# Designing an antibody against a DUF433 protein

Our target is a DUF433 domain-containing protein from Trichocoleus, or possibly one domain of it. The site is a patch of helices and adjoining loops, and our binder is an antibody Fv. All structures and binding outcomes here are computed, not measured.

Target sequence: MTEIRELLNQYTELSLEVTGKVRVFKGTLVSAWFVLTLIEVGWSQEDIAKNYTSIQPEAIAALYEWCENQQNLKHALDVLRQGN

Starting design: VH: EVQLVESGGGLVQPGGSLRLSCAASGFTVSSGNIHWVRQAPGKGLEWVARINAKFGSIRYADSVKGRFTISADTSKNTAYLQMNSLRAEDTAVYYCAKINTEDKPLALDVWGQGTLVTVSS VL: DIQMTQSPSSLSASVGDRVTITCRASQDISQYGEDLLAWYQQKPGKAPKLLIYWASSLYSGVPSRFSGSGSGTDFTLTISSLQPEDFATYYCQQLDGGIITFGQGTKVEIK

Computed backbone of the complex, before any changes:
Amino acid sequence: MTEIRELLNQYTELSLEVTGKVRVFKGTLVSAWFVLTLIEVGWSQEDIAKNYTSIQPEAIAALYEWCENQQNLKHALDVLRQGN
Amino acid sequence: EVQLVESGGGLVQPGGSLRLSCAASGFTVSSGNIHWVRQAPGKGLEWVARINAKFGSIRYADSVKGRFTISADTSKNTAYLQMNSLRAEDTAVYYCAKINTEDKPLALDVWGQGTLVTVSS
Amino acid sequence: DIQMTQSPSSLSASVGDRVTITCRASQDISQYGEDLLAWYQQKPGKAPKLLIYWASSLYSGVPSRFSGSGSGTDFTLTISSLQPEDFATYYCQQLDGGIITFGQGTKVEIK
């Protein structure tokens, strides 16, 4: 079982540059929460990768596939709100 | 051609319940998002709820949380809005709509014709 | 929660006029350089129709006299030469965190 926390630890980090501590993809200022909301509203993996090129494509793929396999996008959002 | 058709509206007393249906054709409910938007007589548009059946994601407006339930039956290609504990301020035309899929999703590109819900003694 | 305020609430205009409607967000709605804003047209007794998305992108089939502009908190819908079929109510819409918010609407009436 791949837990969402393990995936987030691999591809994301806490940023102090954004108001409040926000988890962002490593090497970027793009929040993981924002990308999850794009998946939530129906963005394809391809469209996310094309529009947010600073994010490693494999990070997007891992997150998207996790959401698709677990069918529990709410859990990922809840974990991010807890700051983990 | 994508089409959405609402049904289930009618006259109901305060505290009552109704179930609205949104039947989709030319579009698979499990592949995208269905939204409910309402409009009280003479008033503006108010977003109510959204379901993404593919990812199991549901959102509600604060005004309806705890009273309304959005769901989908993918075998019937239909979304539903179960409305309980209805109040006079829930009186509106209820539209279902889908989010655009031909480009980056943001906006509601196909709407049904609407179904009227009247909550009155 | 983001509030969307349209201005004016109503206006009267003649066929051929240039019409401008504004939509102001209570906070910056740009998401990493993208403005998640749409415009709709609604005629009485009809469902809304999408006109503009991504602040300035014209939806398929919409006449080129419609255009959108703006960023951040201030957005504008412009009708360059008003036609008889353009008398309607116009709404802006934002998307944030999977939640949609509409402006209160702007009614464009015949003078």

Numbering runs sequentially along each chain, without an antibody scheme. On the target, keep an eye on Glu40 and Val41, the patch around Ile39 and Tyr64, and the aromatics Phe34, Trp43 and Tyr52. We compare each mutant with the current lead, initially the starting design.

## Around target Glu40 and its flanks

We begin with heavy-chain Asn52Gly and light-chain Tyr32Gln, a mutant predicted to bind far worse. In the lead, Asn52 in CDR-H2 hydrogen-bonds to the backbone of target Glu40, while Tyr32 in CDR-L1 lies against target Leu29, Val30, Phe34 and Tyr52 and bonds to Ser31. The mutant cannot be placed reliably, so we cannot tell which loss matters.

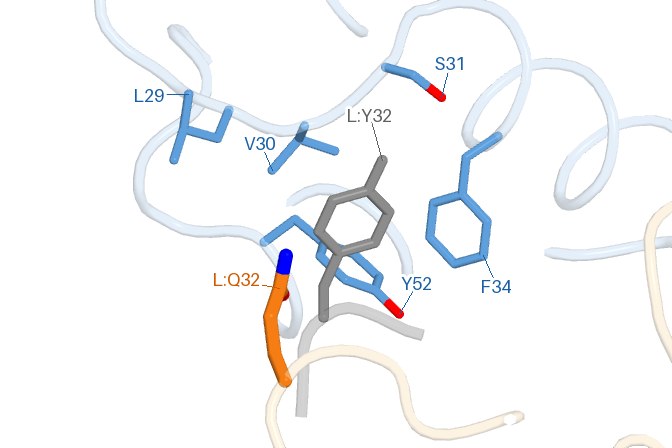
Light-chain Tyr32Gln laid onto the lead's pose, old side chain gray and new orange, with target Leu29, Phe34 and Tyr52 in blue. The close-ups each come from a single predicted structure, whose polar contacts are dashed; only those that persist from model to model count as bonds in the text.

Next, heavy-chain Ser57Leu with light-chain Leu95Ile and Gly97Pro underperforms badly in silico. Ser57 normally hydrogen-bonds to target Glu40, and Leu95 in CDR-L3 rests on target Val41. No dependable pose emerges, but leucine lacks serine's hydroxyl, and proline may constrain CDR-L3.

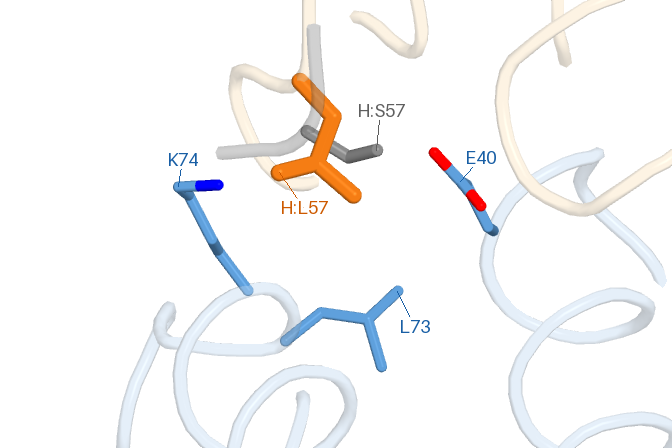
Heavy-chain Ser57Leu beside target Glu40, Leu73 and Lys74.

Heavy-chain Lys54Glu with light-chain Tyr32Met and Glu34Ile is much less likely to bind, by the model. The lead's Lys54 bonds to target Tyr64 and forms a salt bridge with Glu68, which a glutamate might repel. The Tyr32 ring disappears too, and the new geometry is uncertain.

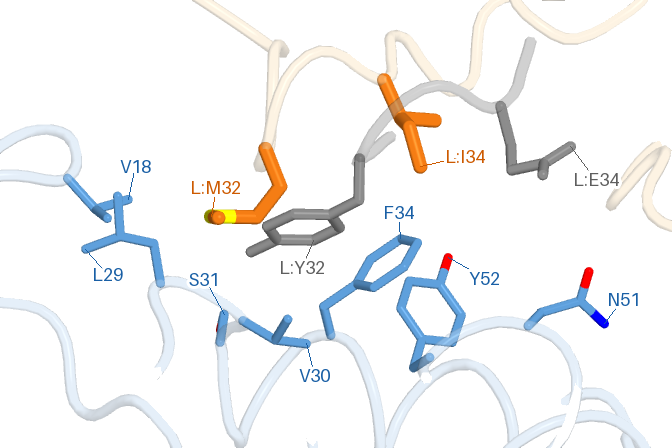
Light-chain Tyr32Met and Glu34Ile near target Phe34, Asn51 and Tyr52.

What about heavy-chain Phe55His with light-chain Leu95Phe? It is expected to be a weaker binder. Phe55 nestles among target Ile39, Tyr64, Cys67, Glu68 and Leu73. Histidine may be too polar for that largely hydrophobic patch, or Phe95 too bulky beside target Val41; we have no trustworthy pose to check.

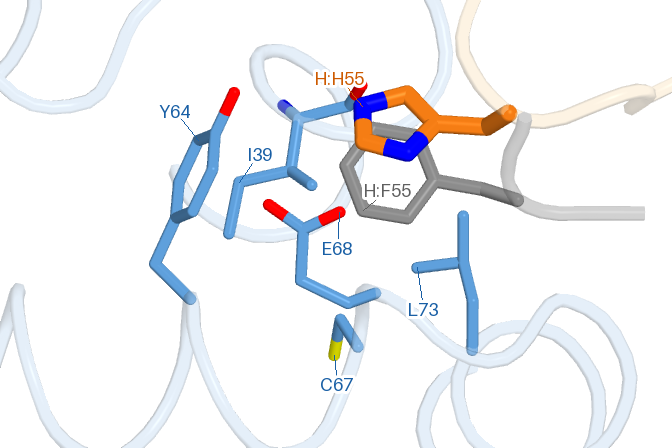
Heavy-chain Phe55His among target Ile39, Tyr64 and Leu73.

Heavy-chain Arg50Glu with light-chain Glu34Tyr and Gly98Lys is predicted to bind much worse. Arg50 forms a salt bridge with target Glu40, so reversing its charge plausibly brings repulsion. Lysine also adds bulk where Gly98 grazes the target, though the mutant's placement is unresolved.

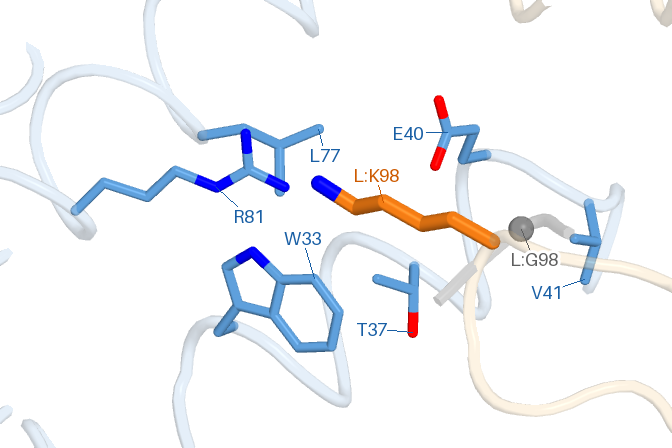
Light-chain Gly98Lys laid onto the lead's pose, near target Thr37, Glu40 and Val41.

Light-chain Glu34Gly with Leu95Met performs about the same in silico, so we keep the lead. Methionine takes over leucine's hydrophobic contact with target Val41, and Glu34 had little contact to lose. Nearby, light-chain Gln31 leaves target Phe34 without an evident net cost.

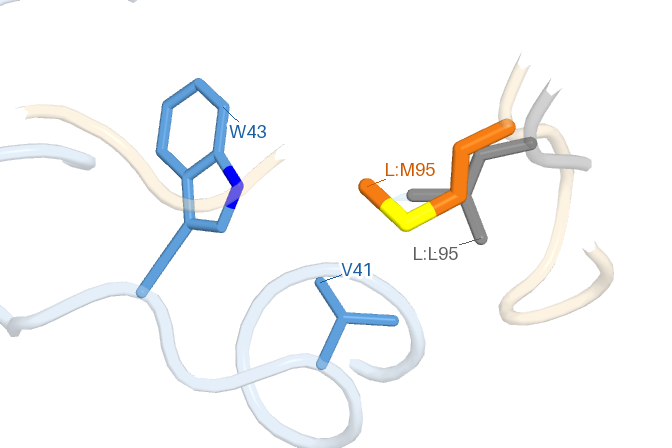
Light-chain Leu95Met beside target Val41 and Trp43.

## The CDR-H2 face

Now take heavy-chain Lys54Ile and Ser57Thr: this mutant is expected to be a far weaker binder. Isoleucine cannot reproduce lysine's polar bonds to target Tyr64 and Glu68. Threonine keeps a hydroxyl for target Glu40 but adds a branch. Without a credible pose, either could be responsible.

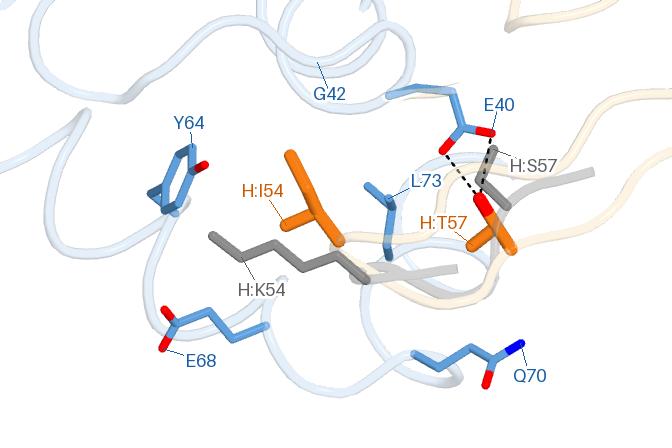
Heavy-chain Ser57Thr and Lys54Ile near target Glu40, Tyr64 and Glu68.

Heavy-chain Ser57Met with Ile99Leu underperforms in silico. Ile99, in CDR-H3, only brushes target Val41, so the missing Ser57 hydroxyl is the more obvious suspect, although the model settles on no clear arrangement.

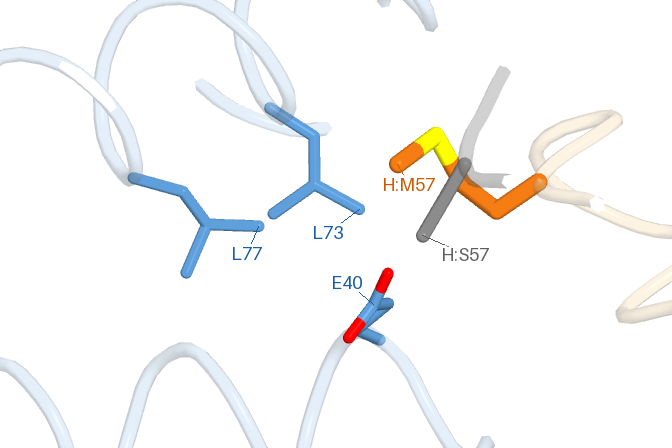
Heavy-chain Ser57Met beside target Glu40, Leu73 and Leu77.

With heavy-chain Phe55Leu and Pro105Leu plus light-chain Gly97Lys, the model finds binding far less likely. The lead's Pro105 sits on target Gly42 and Trp43, its backbone bonding to the latter. Replacing it might loosen CDR-H3, but the pose is uncertain and other loops change too.

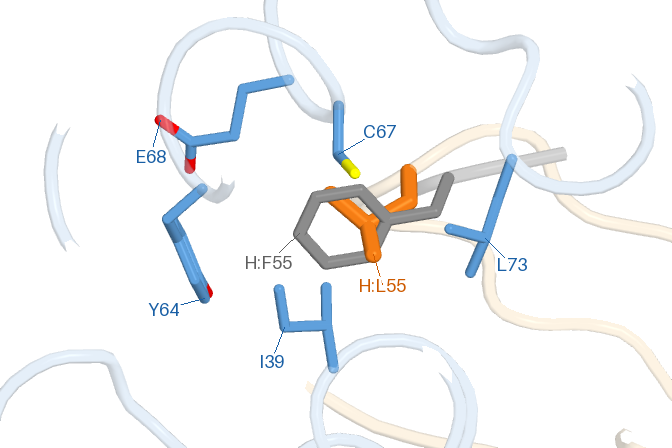
Heavy-chain Phe55Leu among target Ile39, Tyr64 and Cys67.

Pair heavy-chain Phe55Leu with Ser57Gly instead, and the mutant is predicted to bind worse. Leucine may fit the patch around target Tyr64 poorly, and glycine has no side chain to offer target Glu40. Again, we lack a reliable structure.

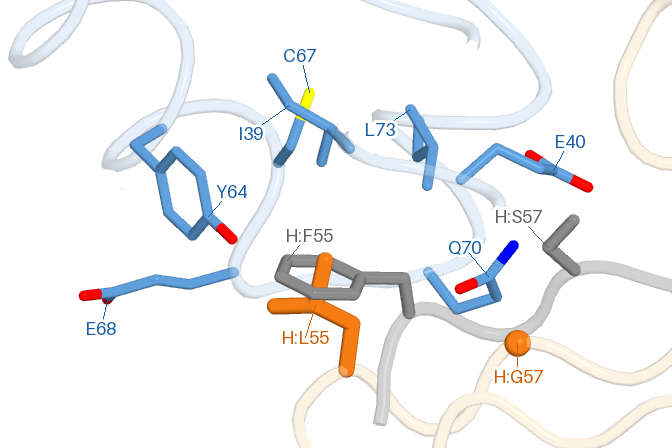
Heavy-chain Phe55Leu and Ser57Gly near target Ile39, Glu40 and Tyr64.

## The light-chain loops and their heavy-chain partners

Light-chain Asp96Trp with Gly98Ser outperforms the lead in silico. Asp96 has no lasting contact, whereas tryptophan reaches target Trp33, and Ser98 hydrogen-bonds to target Glu40, which glycine only skims. Aromatic packing, the added hydroxyl or both may outweigh some lost heavy-chain packing on Glu40. We carry both mutations forward.

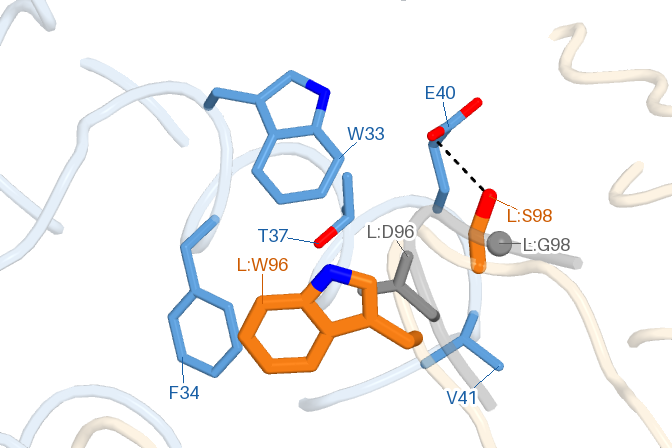
Light-chain Gly98Ser and Asp96Trp beside target Trp33, Thr37 and Glu40.

On that background, heavy-chain Phe55Met with light-chain Tyr32Asn and Glu34Asp is predicted to bind better. Flexible, hydrophobic methionine keeps phenylalanine's partners. Asn32 gives up the ring's packing but still bonds to the backbone of target Leu29, while Asp34 gains a hydrogen bond to target Tyr52. Elsewhere, heavy-chain Asn52 gains a bond to the backbone of target Ile39, and heavy-chain Lys54 loses its salt bridge. We cannot divide the credit; all three mutations enter the current lead.

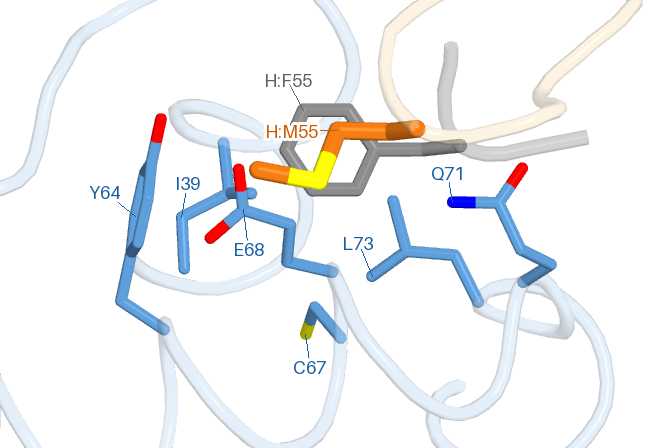
Heavy-chain Phe55Met among target Ile39, Tyr64 and Leu73.

Heavy-chain Met55Ile and Ser57Tyr with light-chain Gln31Leu give what is expected to be a much weaker binder. In the current lead, Gln31 bonds to the backbone of target Leu29 and Ser31, which leucine's side chain cannot do. Tyrosine may crowd target Glu40, and branched isoleucine may fit less well than methionine, but no firm pose confirms this.

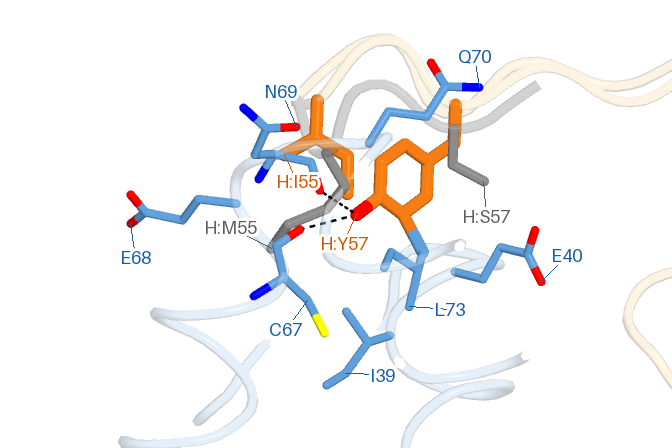
Heavy-chain Ser57Tyr and Met55Ile near target Ile39, Glu40 and Leu73.

Heavy-chain Asn33Ser with light-chain Trp96Asp and Ser98Gly underperforms by a wide margin in silico. Ser33, in CDR-H1, preserves asparagine's packing and backbone bond with target Val41. That points toward the light-chain reversions, which surrender packing on target Trp33 and Phe34 and the hydrogen bond to Glu40.

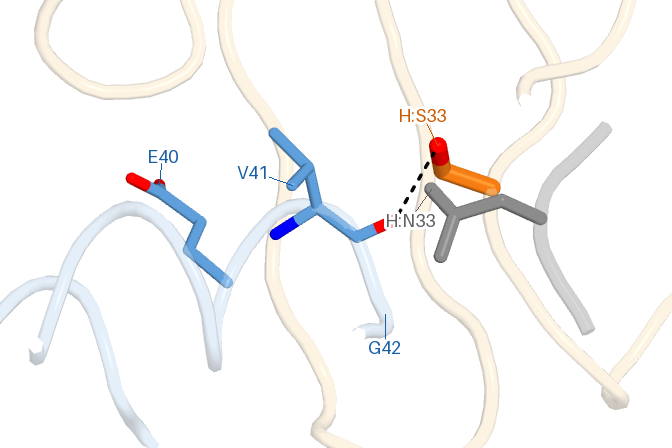
Heavy-chain Asn33Ser beside target Glu40, Val41 and Gly42.

## From target Glu40 to Trp43

Heavy-chain Arg59Tyr with light-chain Leu36Ala is far less likely to bind, by the model. Tyrosine touches target Glu40 but cannot replace arginine's salt bridge, and alanine falls short of target Phe34, where leucine rests. Either loss could explain the drop.

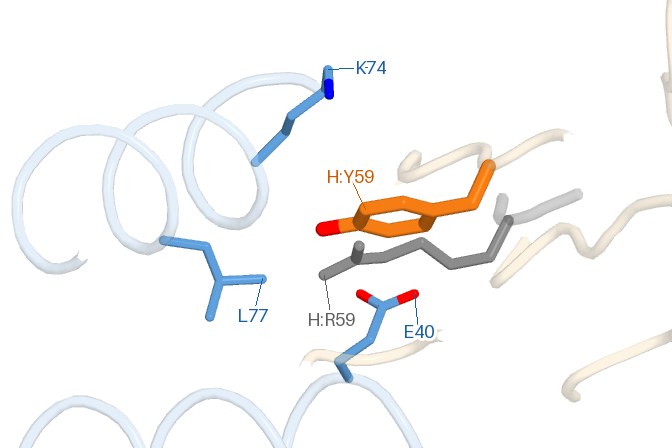
Heavy-chain Arg59Tyr near target Glu40, Lys74 and Leu77.

Now consider heavy-chain Met55Phe and Lys104Phe with light-chain Asn32Tyr. This mutant is predicted to bind far worse. Both restored rings find familiar partners, but Phe104 loses lysine's contact with target Trp43, and neighbouring CDR-H3 contacts with target Val41 and Gly42 vanish. That loop may be disturbed, though the reversions could contribute.

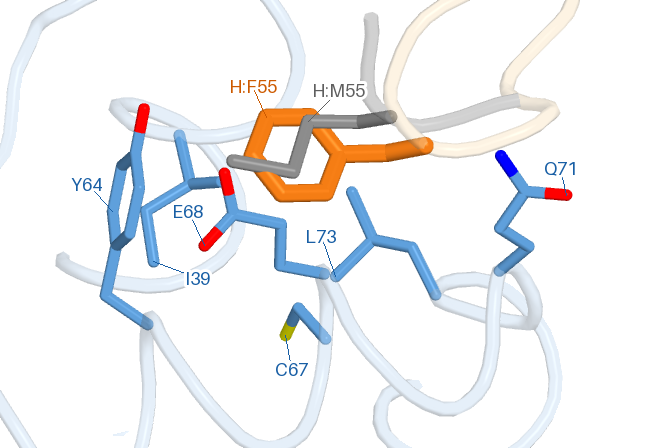
Heavy-chain Met55Phe among target Ile39, Tyr64 and Leu73.

Heavy-chain Asn33Ser with Leu106Met is expected to be a stronger binder, and we keep both mutations. Ser33 again holds target Val41, while Met106 gives up leucine's packing on target Val41 and Trp43. Meanwhile heavy-chain Pro105 regains target Trp43, and heavy-chain Arg50 bonds to the backbone of target Glu40. The loops may settle more favorably, but the mutated residues' own contacts do not explain the gain.

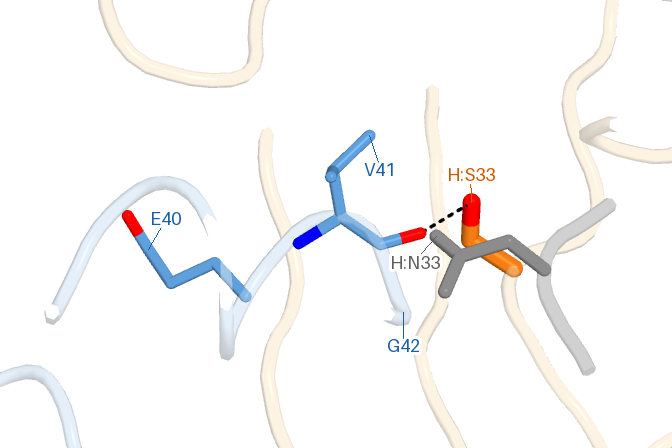
Heavy-chain Asn33Ser with target Glu40, Val41 and Gly42.

## The whole interface

That mutant is our best design, predicted to bind far better than the start, with a confidently modelled interface. It carries heavy-chain Asn33Ser, Phe55Met and Leu106Met, and light-chain Tyr32Asn, Glu34Asp, Asp96Trp and Gly98Ser.

Final design: VH: EVQLVESGGGLVQPGGSLRLSCAASGFTVSSGSIHWVRQAPGKGLEWVARINAKMGSIRYADSVKGRFTISADTSKNTAYLQMNSLRAEDTAVYYCAKINTEDKPMALDVWGQGTLVTVSS VL: DIQMTQSPSSLSASVGDRVTITCRASQDISQNGDDLLAWYQQKPGKAPKLLIYWASSLYSGVPSRFSGSGSGTDFTLTISSLQPEDFATYYCQQLWGSIITFGQGTKVEIK

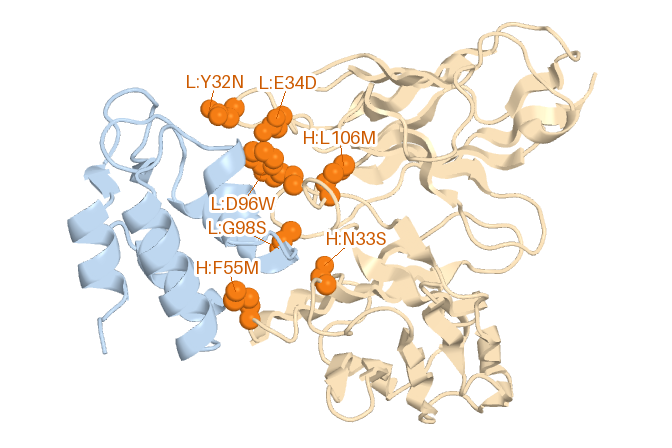
The final complex, target pale blue and binder pale orange, with side chains that differ from the start as orange spheres.

So what does this target want? Because mutations come in groups, each preference is an inference. The predictions favor surrounding target Glu40 with positive charges and small hydrogen-bond donors: heavy-chain Arg50, Arg59, Asn52 and Ser57, and light-chain Ser98. They favor methionine or phenylalanine at heavy-chain 55, against the patch around target Tyr64, with Lys54 alongside.

For the target's aromatics, they favor light-chain Trp96 on Trp33 and Phe34, hydrophobic light-chain Leu36 on Phe34, light-chain Asp34 bonding to Tyr52, and heavy-chain Lys104 and Pro105 on Trp43. Target Val41 suits a small polar residue at heavy-chain 33 and leucine or methionine at light-chain 95. The predictions disfavor acids at heavy-chain 50 and 54, replacing heavy-chain Ser57 or light-chain Gly97, and histidine or branched aliphatic side chains at heavy-chain 55.